Side-chain changes in a minibinder against an archaeal PadR protein

A tryptophan on a strand was the most distinctive residue of this site. Beyond it lay a loop carrying arginine and proline, and nearby helices presented tyrosines, lysines and acidic side chains. The target was a transcription regulator PadR N-terminal domain-containing protein from Euryarchaeota, possibly just one domain of it.

Target sequence: MGNREKVLKRLRKEIRSGIYSYAVLNILENGEMHGYAIRKSFENLSSGEFVPSEGALYDLLKRLQKQGLVESFWVEDTRPRKCYRLTELGKVVLKDLRREISILRNVIEKVEEVKEWKI

The starting minibinder, 93 residues long: SKEKERQILAKMKVLLEQVKKIASSPDADSPENIAKLKALMRQLASLILPQYAPEDIRYLSGRLNSADIDADDFRDMYKGVSIYVKSREKELQ

This is the structural model for those sequences.
Amino acid sequence: MGNREKVLKRLRKEIRSGIYSYAVLNILENGEMHGYAIRKSFENLSSGEFVPSEGALYDLLKRLQKQGLVESFWVEDTRPRKCYRLTELGKVVLKDLRREISILRNVIEKVEEVKEWKI
Amino acid sequence: SKEKERQILAKMKVLLEQVKKIASSPDADSPENIAKLKALMRQLASLILPQYAPEDIRYLSGRLNSADIDADDFRDMYKGVSIYVKSREKELQ
């Protein structure tokens, strides 16, 4: 893997990691889901272009649980499955994050216009 | 065979009791206890029939190699594997 490809891979990961948290919270706002369904939601929303690895998703869900934003429970079925849902804190934080993401979208647009905006 | 699986499930129950004891202790997060828990869970993972594995356990090898794994992860794995054993015992009745 060449140096350009290594640098791109690292920067892509940095950009995506913060957004994965926001995406998971939005996905879970629609209802409780098991981990496979959450990953499938990423696949569907992005046509496969924006999907965390299975390991990365579980590490992310663990972090969100530790932060009190998500909780999990086991569903006994023909095969045991771990399900996730937003906590009340998670719902509140998601609303705040929507405002932050709205600001970010505007800032990104302005940053991309910088070459056109010269003093 | 059914009898072979019953013997495997009995072994898994012994390993699960050891996981429970260590993971419930006040010093469960010590490096020594995390290492013991990793070894026990690797044994348990090797005994699970893949087609019946709890969803969380499918990624077990990757998680067991993680530097930030802690006792909460093992308590959670204990719950998932315990459900697996209970489900398999019911199937074999």
């Amino acid at each position: 893997m060449g140096n350009r490809e290594k640098v791109l891979k690292r920067l892509r990961k940095e950009i995506r990691s913060g957004i994965y948290s926001y995406a998971v919270l939005n996905i879970l706002e629609n209802g409780e889901m098991h981990g496979y369904a959450i990953r499938k939601s990423f696949e569907n929303l992005s046509s496969g272009e924006f999907v965390p690895s299975e390991g990365a998703l579980y590490d992310l869900l663990k972090r969100l649980q530790k932060q009190g934003l998500v909780e999990s429970f086991w569903v006994e079925d023909t095969r045991p499955r771990k399900c996730y849902r937003l906590t009340e804190l998670g719902k509140v934080v998601l609303k705040d994050l929507r405002r932050e993401i709205s600001i970010l979208r505007n800032v990104i647009e302005k940053v991309e216009e910088v070459k056109e905006w010269k003093i | 065979s059914k009898e072979k699986e019953r013997q495997i499930l009995a072994k898994m129950k012994v390993l699960l009791e050891q996981v429970k004891k260590i993971a419930s202790s006040p010093d469960a997060d010590s490096p020594e206890n995390i290492a013991k828990l990793k070894a026990l869970m690797r044994q348990l993972a090797s005994l699970i029939l893949p087609q019946y594995a709890p969803e969380d356990i499918r990624y077990l090898s990757g998680r067991l190699n993680s530097a930030d794994i802690d006792a909460d992860d093992f308590r959670d794995m204990y719950k998932g594997v315990s459900i697996y054993v209970k489900s398999r015992e019911k199937e074999l009745q």

Nothing here was measured; every structure and every effect on binding was predicted. The starting design could not be placed on the target with confidence. Each variant was made by mutating the current lead, the best binder up to that point.

The model suggested that Asp72→Asn, in binder helix 4, left affinity about where it was. The neutral amide found no steady partner on the target, and the starting design remained the current lead.

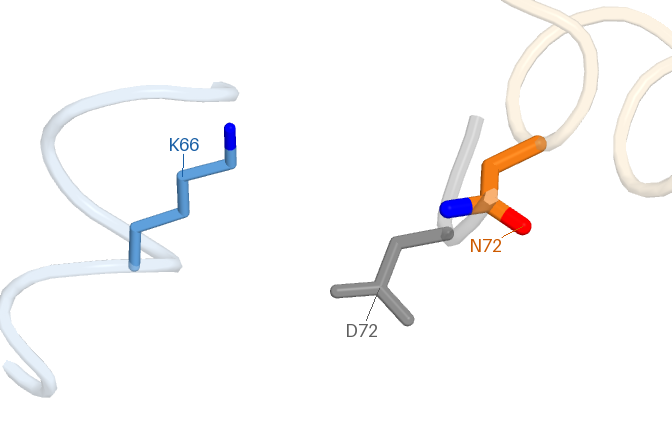
Asp72→Asn near target Lys66, with the old side chain gray, the new one orange and the target residue blue. Dashes in these pictures mark polar contacts in a single prediction; some don't hold up in repeat predictions, and the text doesn't count them.

Glu55→Leu in helix 3 with Asp73→Asn in helix 4 sent predicted binding down. Each removed a negative charge, but with no reliable pose before or after, contacts could not explain the loss. Neither was kept.

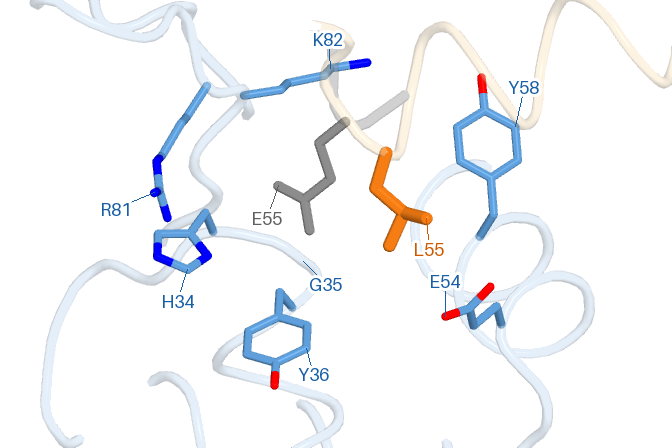
Glu55→Leu, with target residues including Tyr36, Glu54 and Tyr58.

Asp70→Ser, applied to a binder loop, yielded a design predicted to be about equivalent to the current lead. Trading a carboxylate for a small hydroxyl left the placement uncertain, and aspartate stayed.

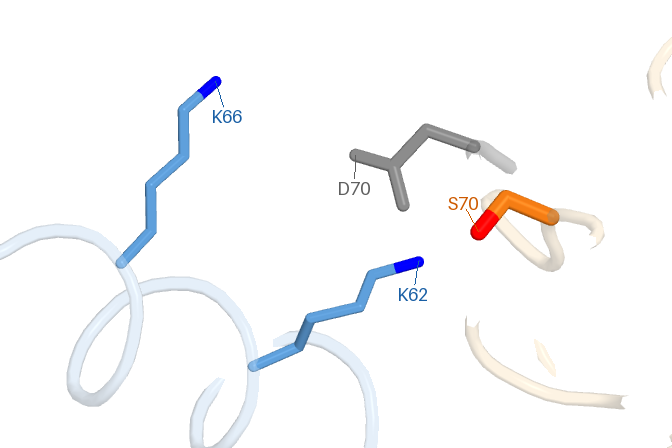
Asp70→Ser, with target Lys62 and Lys66.

Gln51→Leu in a loop with Arg58→Asn in helix 3 likely made a tighter binder, by the model's estimate. There was now a credible pose, in which Asn58 rested against target Tyr36 while Leu51 made no lasting contact. The gain could not be assigned to either mutation, and the pair became the current lead.

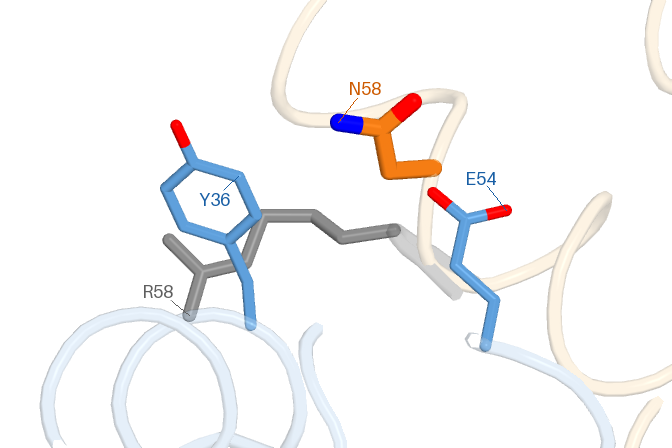
Arg58→Asn, with target Tyr36 and Glu54 and the old binder laid onto the new pose.

The model suggested that Ile83→Leu, in helix 4, raised affinity. Isoleucine had lain against target Trp74 and Glu76; leucine also reached Pro80, perhaps because branching farther from the backbone suited this surface. Binder Ser87 gained a hydrogen bond to the backbone of target Thr78, although other contacts went, including that of binder Tyr84 with Pro80. Leucine was carried forward.

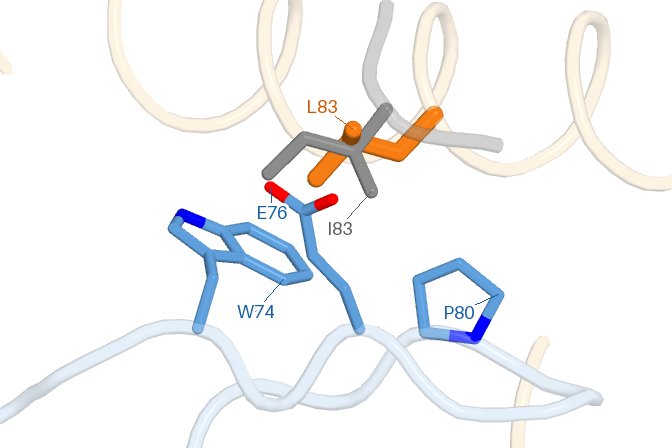
Ile83→Leu, with target Trp74, Glu76 and Pro80.

With Asp72→Glu on the binder, computed binding was about flat. Neither acid held a steady contact with the target, so the extra methylene apparently had little to offer. The current lead stood.

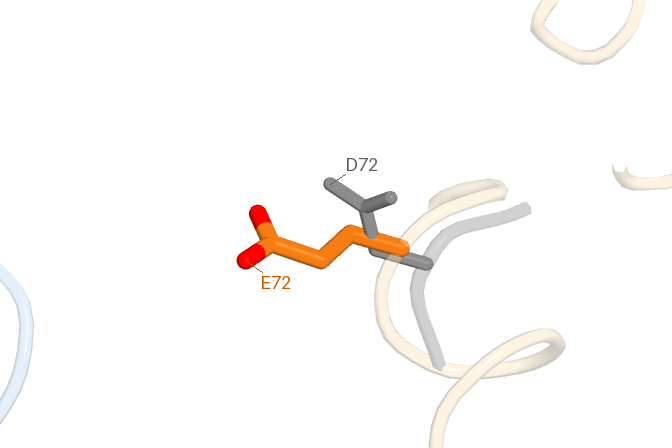
Asp72→Glu, with no target residue close enough to draw.

Tyr52→Ser, in a loop, and Glu55→Tyr together yielded a binder predicted to roughly match the current lead. Serine gave up the packing of Tyr52 against target Arg79. Glu55 had touched target Tyr36 and formed a salt bridge with Arg79, whereas Tyr55 only grazed target Pro80. Binder Asp56 lost its bridge to Arg79 too. The contacts did not explain why this cost so little, and the pair was set aside.

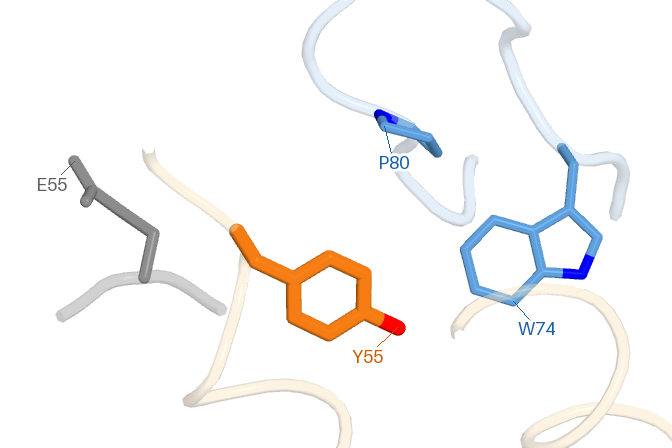
Glu55→Tyr, with target Trp74 and Pro80 and the old binder overlaid on the new pose.

Ala67→Lys, in a loop, with Leu83→Gln likely made the modelled binding neither tighter nor looser. The backbone hydrogen bond from Ala67 to target Asp59 gave way to a glancing touch, and Gln83 kept target Glu76 but left Trp74 and Pro80. The binder also shifted, bringing its Ile48, Leu51 and Tyr52 into new contacts with the target loop, which may have offset the losses. Neither mutation was retained.

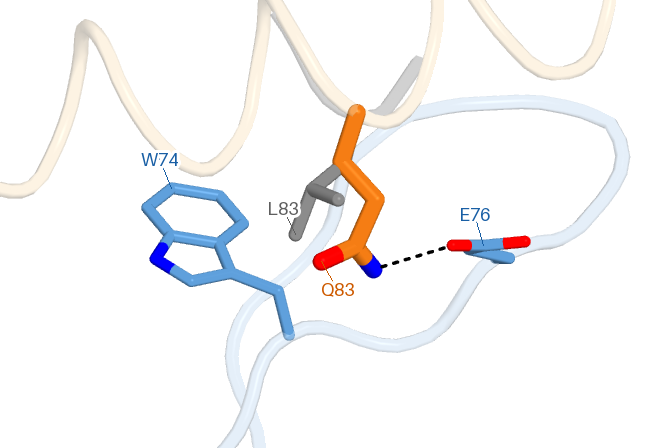
Leu83→Gln, with target Trp74 and Glu76 and the old binder laid onto the new pose.

The model suggested that Glu55→His with Asp76→Asn lowered affinity. His55 stayed against target Tyr36 but lost the salt bridge to Arg79. Asp76, in binder helix 4, had packed against and hydrogen-bonded to target Trp74 while pairing with the charge of target Lys82. Asparagine offered hydrogen bonds to both, but no charge. Since the bridge from position 55 had been lost before without penalty, suspicion fell more on position 76, though this variant did not isolate it. Both were dropped.

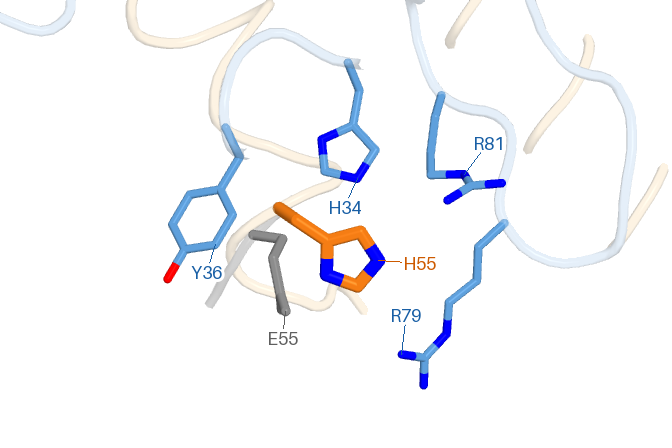
Glu55→His, with target His34, Tyr36, Arg79 and Arg81.

Leu83→Phe on the binder brought predicted binding down. The ring still met target Trp74 and Pro80 but lost Glu76, which isoleucine, leucine and glutamine had all touched. A rigid aromatic side chain may have fitted this spot less well, and leucine stayed.

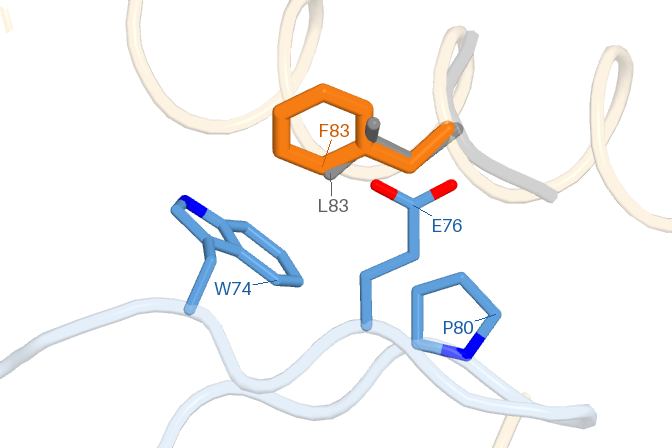
Leu83→Phe, with target Trp74, Glu76 and Pro80.

Asp76→Gln, applied alone, yielded a far looser binder in the prediction. Where aspartate had engaged target Trp74 and Lys82, the variant had no dependable pose at all. Glutamine is longer and neutral, which suggested that charge, short reach or both mattered here. Aspartate was kept.

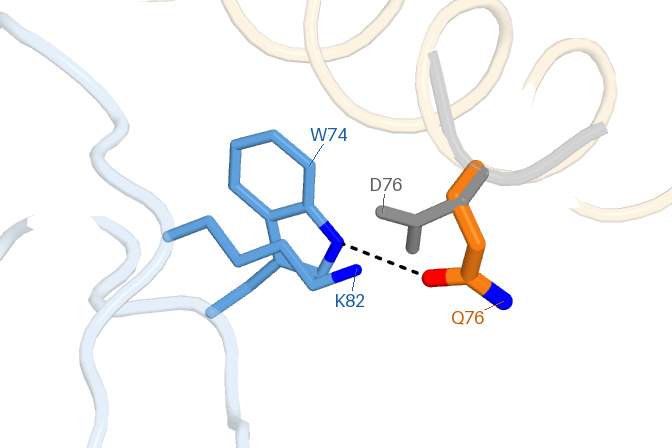
Asp76→Gln, with target Trp74 and Lys82.

Glu55→Ala with Gly62→Ala, both in helix 3, likely loosened binding, according to the model. Ala55 lost target Tyr36 and Arg79, and the binder shifted, its Tyr59 leaving target Trp74.

That description needs one correction: the mutation at position 62 was Gly62→Gln, so the predicted loss belonged to Glu55→Ala with Gly62→Gln. Glycine had brushed target Glu54, Gly55 and Tyr58, while glutamine brushed only Gly55. The long side chain may have crowded a close approach, though its effect was not isolated. Despite a new salt bridge from binder Asp70 to target Lys66, the current lead stayed ahead.

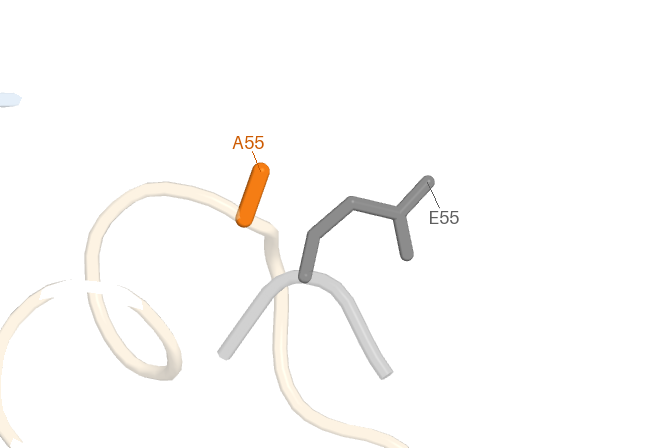
Glu55→Ala, with the old binder laid onto the new pose and no target residue near enough to draw.

The model suggested that Asp73→Glu left affinity far lower. Aspartate had formed a salt bridge with target Lys62, and the variant could no longer be placed reliably. Because the charge was unchanged, the added length was the probable culprit. The mutation was discarded.

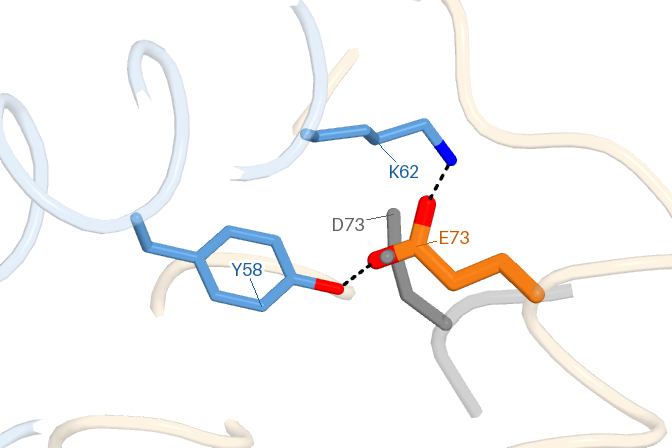
Asp73→Glu, with target Tyr58 and Lys62.

With Arg63→Glu in binder helix 3, predicted binding was about flat. Arginine had leaned on target Tyr58, close to the like charge of target Lys82. Glutamate kept that packing, hydrogen-bonded to Tyr58 and paired with Lys82. Losses elsewhere, including the contact of binder Tyr59 with Lys82, may have cancelled the benefit. Arginine stayed.

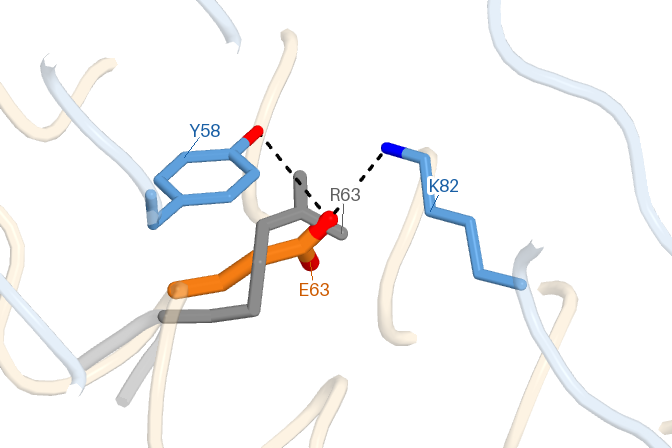
Arg63→Glu, with target Tyr58 and Lys82.

Ala67→Tyr and Asp76→Phe, applied together, yielded a binder predicted to be far looser, with no trustworthy pose. Ala67 had bonded to target Asp59 through its backbone, and phenylalanine could not replace the salt bridge from Asp76 to target Lys82. This fitted the earlier results at position 76, although the bulky tyrosine might have contributed. Neither was kept.

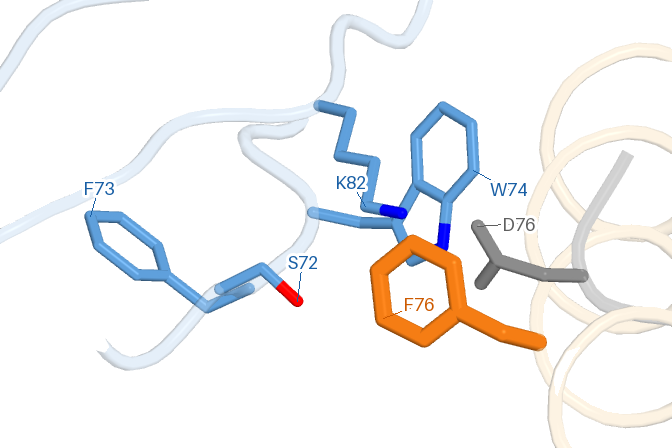
Asp76→Phe, with target Ser72, Phe73, Trp74 and Lys82.

Asp56→Phe, in helix 3, likely made a tighter binder, as modelled. It traded a salt bridge with target Arg79 for packing against Trp74 and Pro80. Tryptophan and proline rings are good partners for phenylalanine, and covering them plausibly repaid the lost charge pair. Binder Tyr52 also gained a backbone hydrogen bond to Arg79, and binder Asn58 hydrogen-bonded to target Glu54 and Tyr58. This became the current lead.

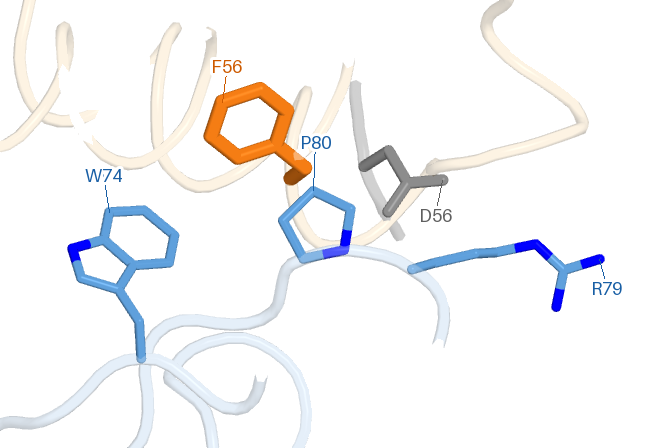
Asp56→Phe, with target Trp74, Arg79 and Pro80.

The model suggested that Asn58→Arg with Gly62→Ala left affinity higher. Arginine, the starting residue, replaced asparagine's hydrogen bonds with a salt bridge to target Glu54. Alanine settled against target Tyr58, which glycine had only skimmed. Binder Tyr59 gained a hydrogen bond to target Lys82, and binder Arg63 a salt bridge to target Asp59. Either the charge pairing or the added methyl could have helped, and both mutations were carried forward.

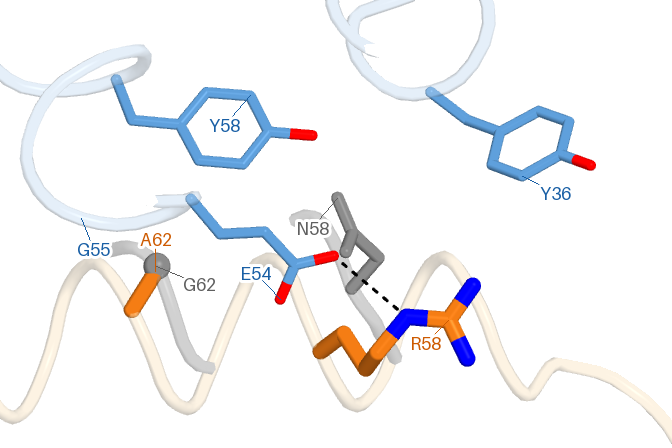
Asn58→Arg and Gly62→Ala, with target Tyr36, Glu54, Gly55 and Tyr58.

Asp76→Leu on the binder sent computed binding sharply down and left the pose unresolved. Leucine resembles aspartate in shape, but its side chain could neither hydrogen-bond to target Trp74 nor pair with Lys82. That pointed to the carboxylate itself, which was retained.

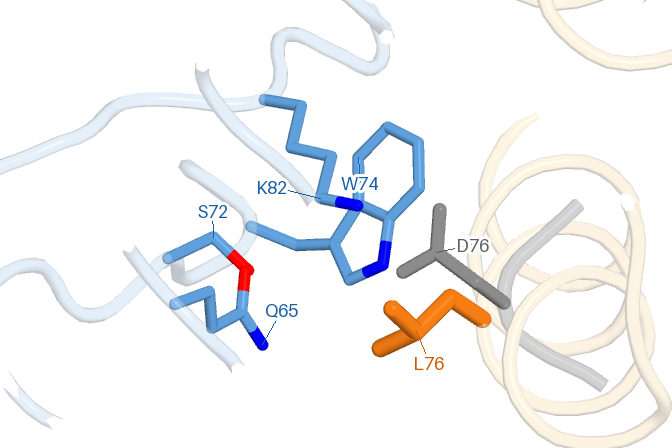
Asp76→Leu, with target Gln65, Ser72, Trp74 and Lys82.

Tyr52→Phe with Tyr59→Ala yielded a far looser binder in the model. Tyr52 had packed and hydrogen-bonded along target Thr78 and Arg79, while Tyr59, in helix 3, had spanned target Tyr58, Trp74 and Lys82. Neither replacement held a steady contact, and binder Glu55, Phe56 and Ala62 lost packing too. Removing the ring at position 59 was the larger chemical change, but the two effects were not separated. The current lead stood.

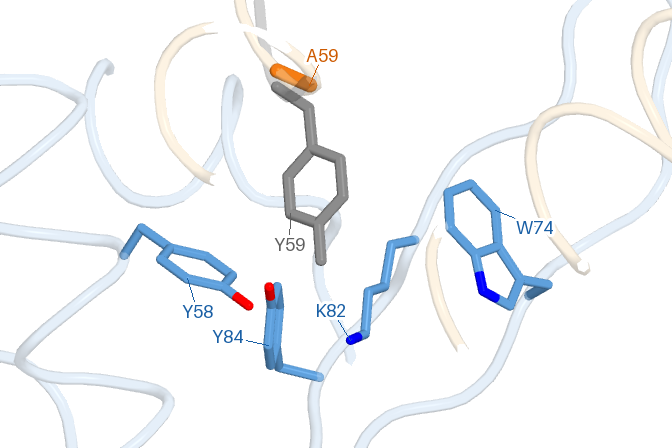
Tyr59→Ala, with target Tyr58, Trp74, Lys82 and Tyr84.

The best design overall carried Gln51→Leu, Asp56→Phe, Gly62→Ala and Ile83→Leu, with position 58 back at arginine. It ranked far above the start, and its interface was predicted with confidence.

Its sequence: SKEKERQILAKMKVLLEQVKKIASSPDADSPENIAKLKALMRQLASLILPLYAPEFIRYLSARLNSADIDADDFRDMYKGVSLYVKSREKELQ

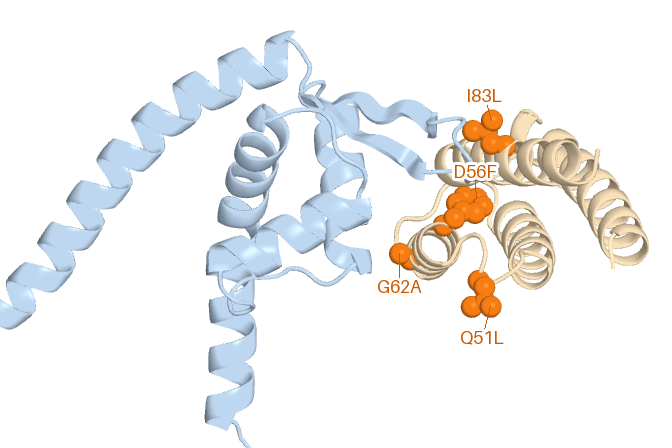
The final complex, with the target pale blue, the binder pale orange and side chains that differ from the start as orange spheres.

So what did this target want? The predictions most clearly favored short acids facing its lysines: binder Asp76 at target Lys82 and Trp74, and binder Asp73 at target Lys62. They also favored nonpolar packing around target Trp74, from phenylalanine at binder position 56 and leucine at 83.

Along binder helix 3, the favored combination set Arg58 against target Glu54, a small alanine at 62 against target Tyr58, and Tyr59 across target Tyr58, Trp74 and Lys82, while binder Tyr52 held the target loop. Those positions were only ever changed in pairs, so their individual worth was less certain. Binder Arg63, Asp70 and Asp72 formed salt bridges in the final model, yet substitutions there in earlier leads had changed little.

The predictions argued against removing the carboxylate at binder position 76, lengthening the acid at 73, putting phenylalanine at 83, or replacing Tyr52 and Tyr59 together, and more tentatively against a long side chain at 62.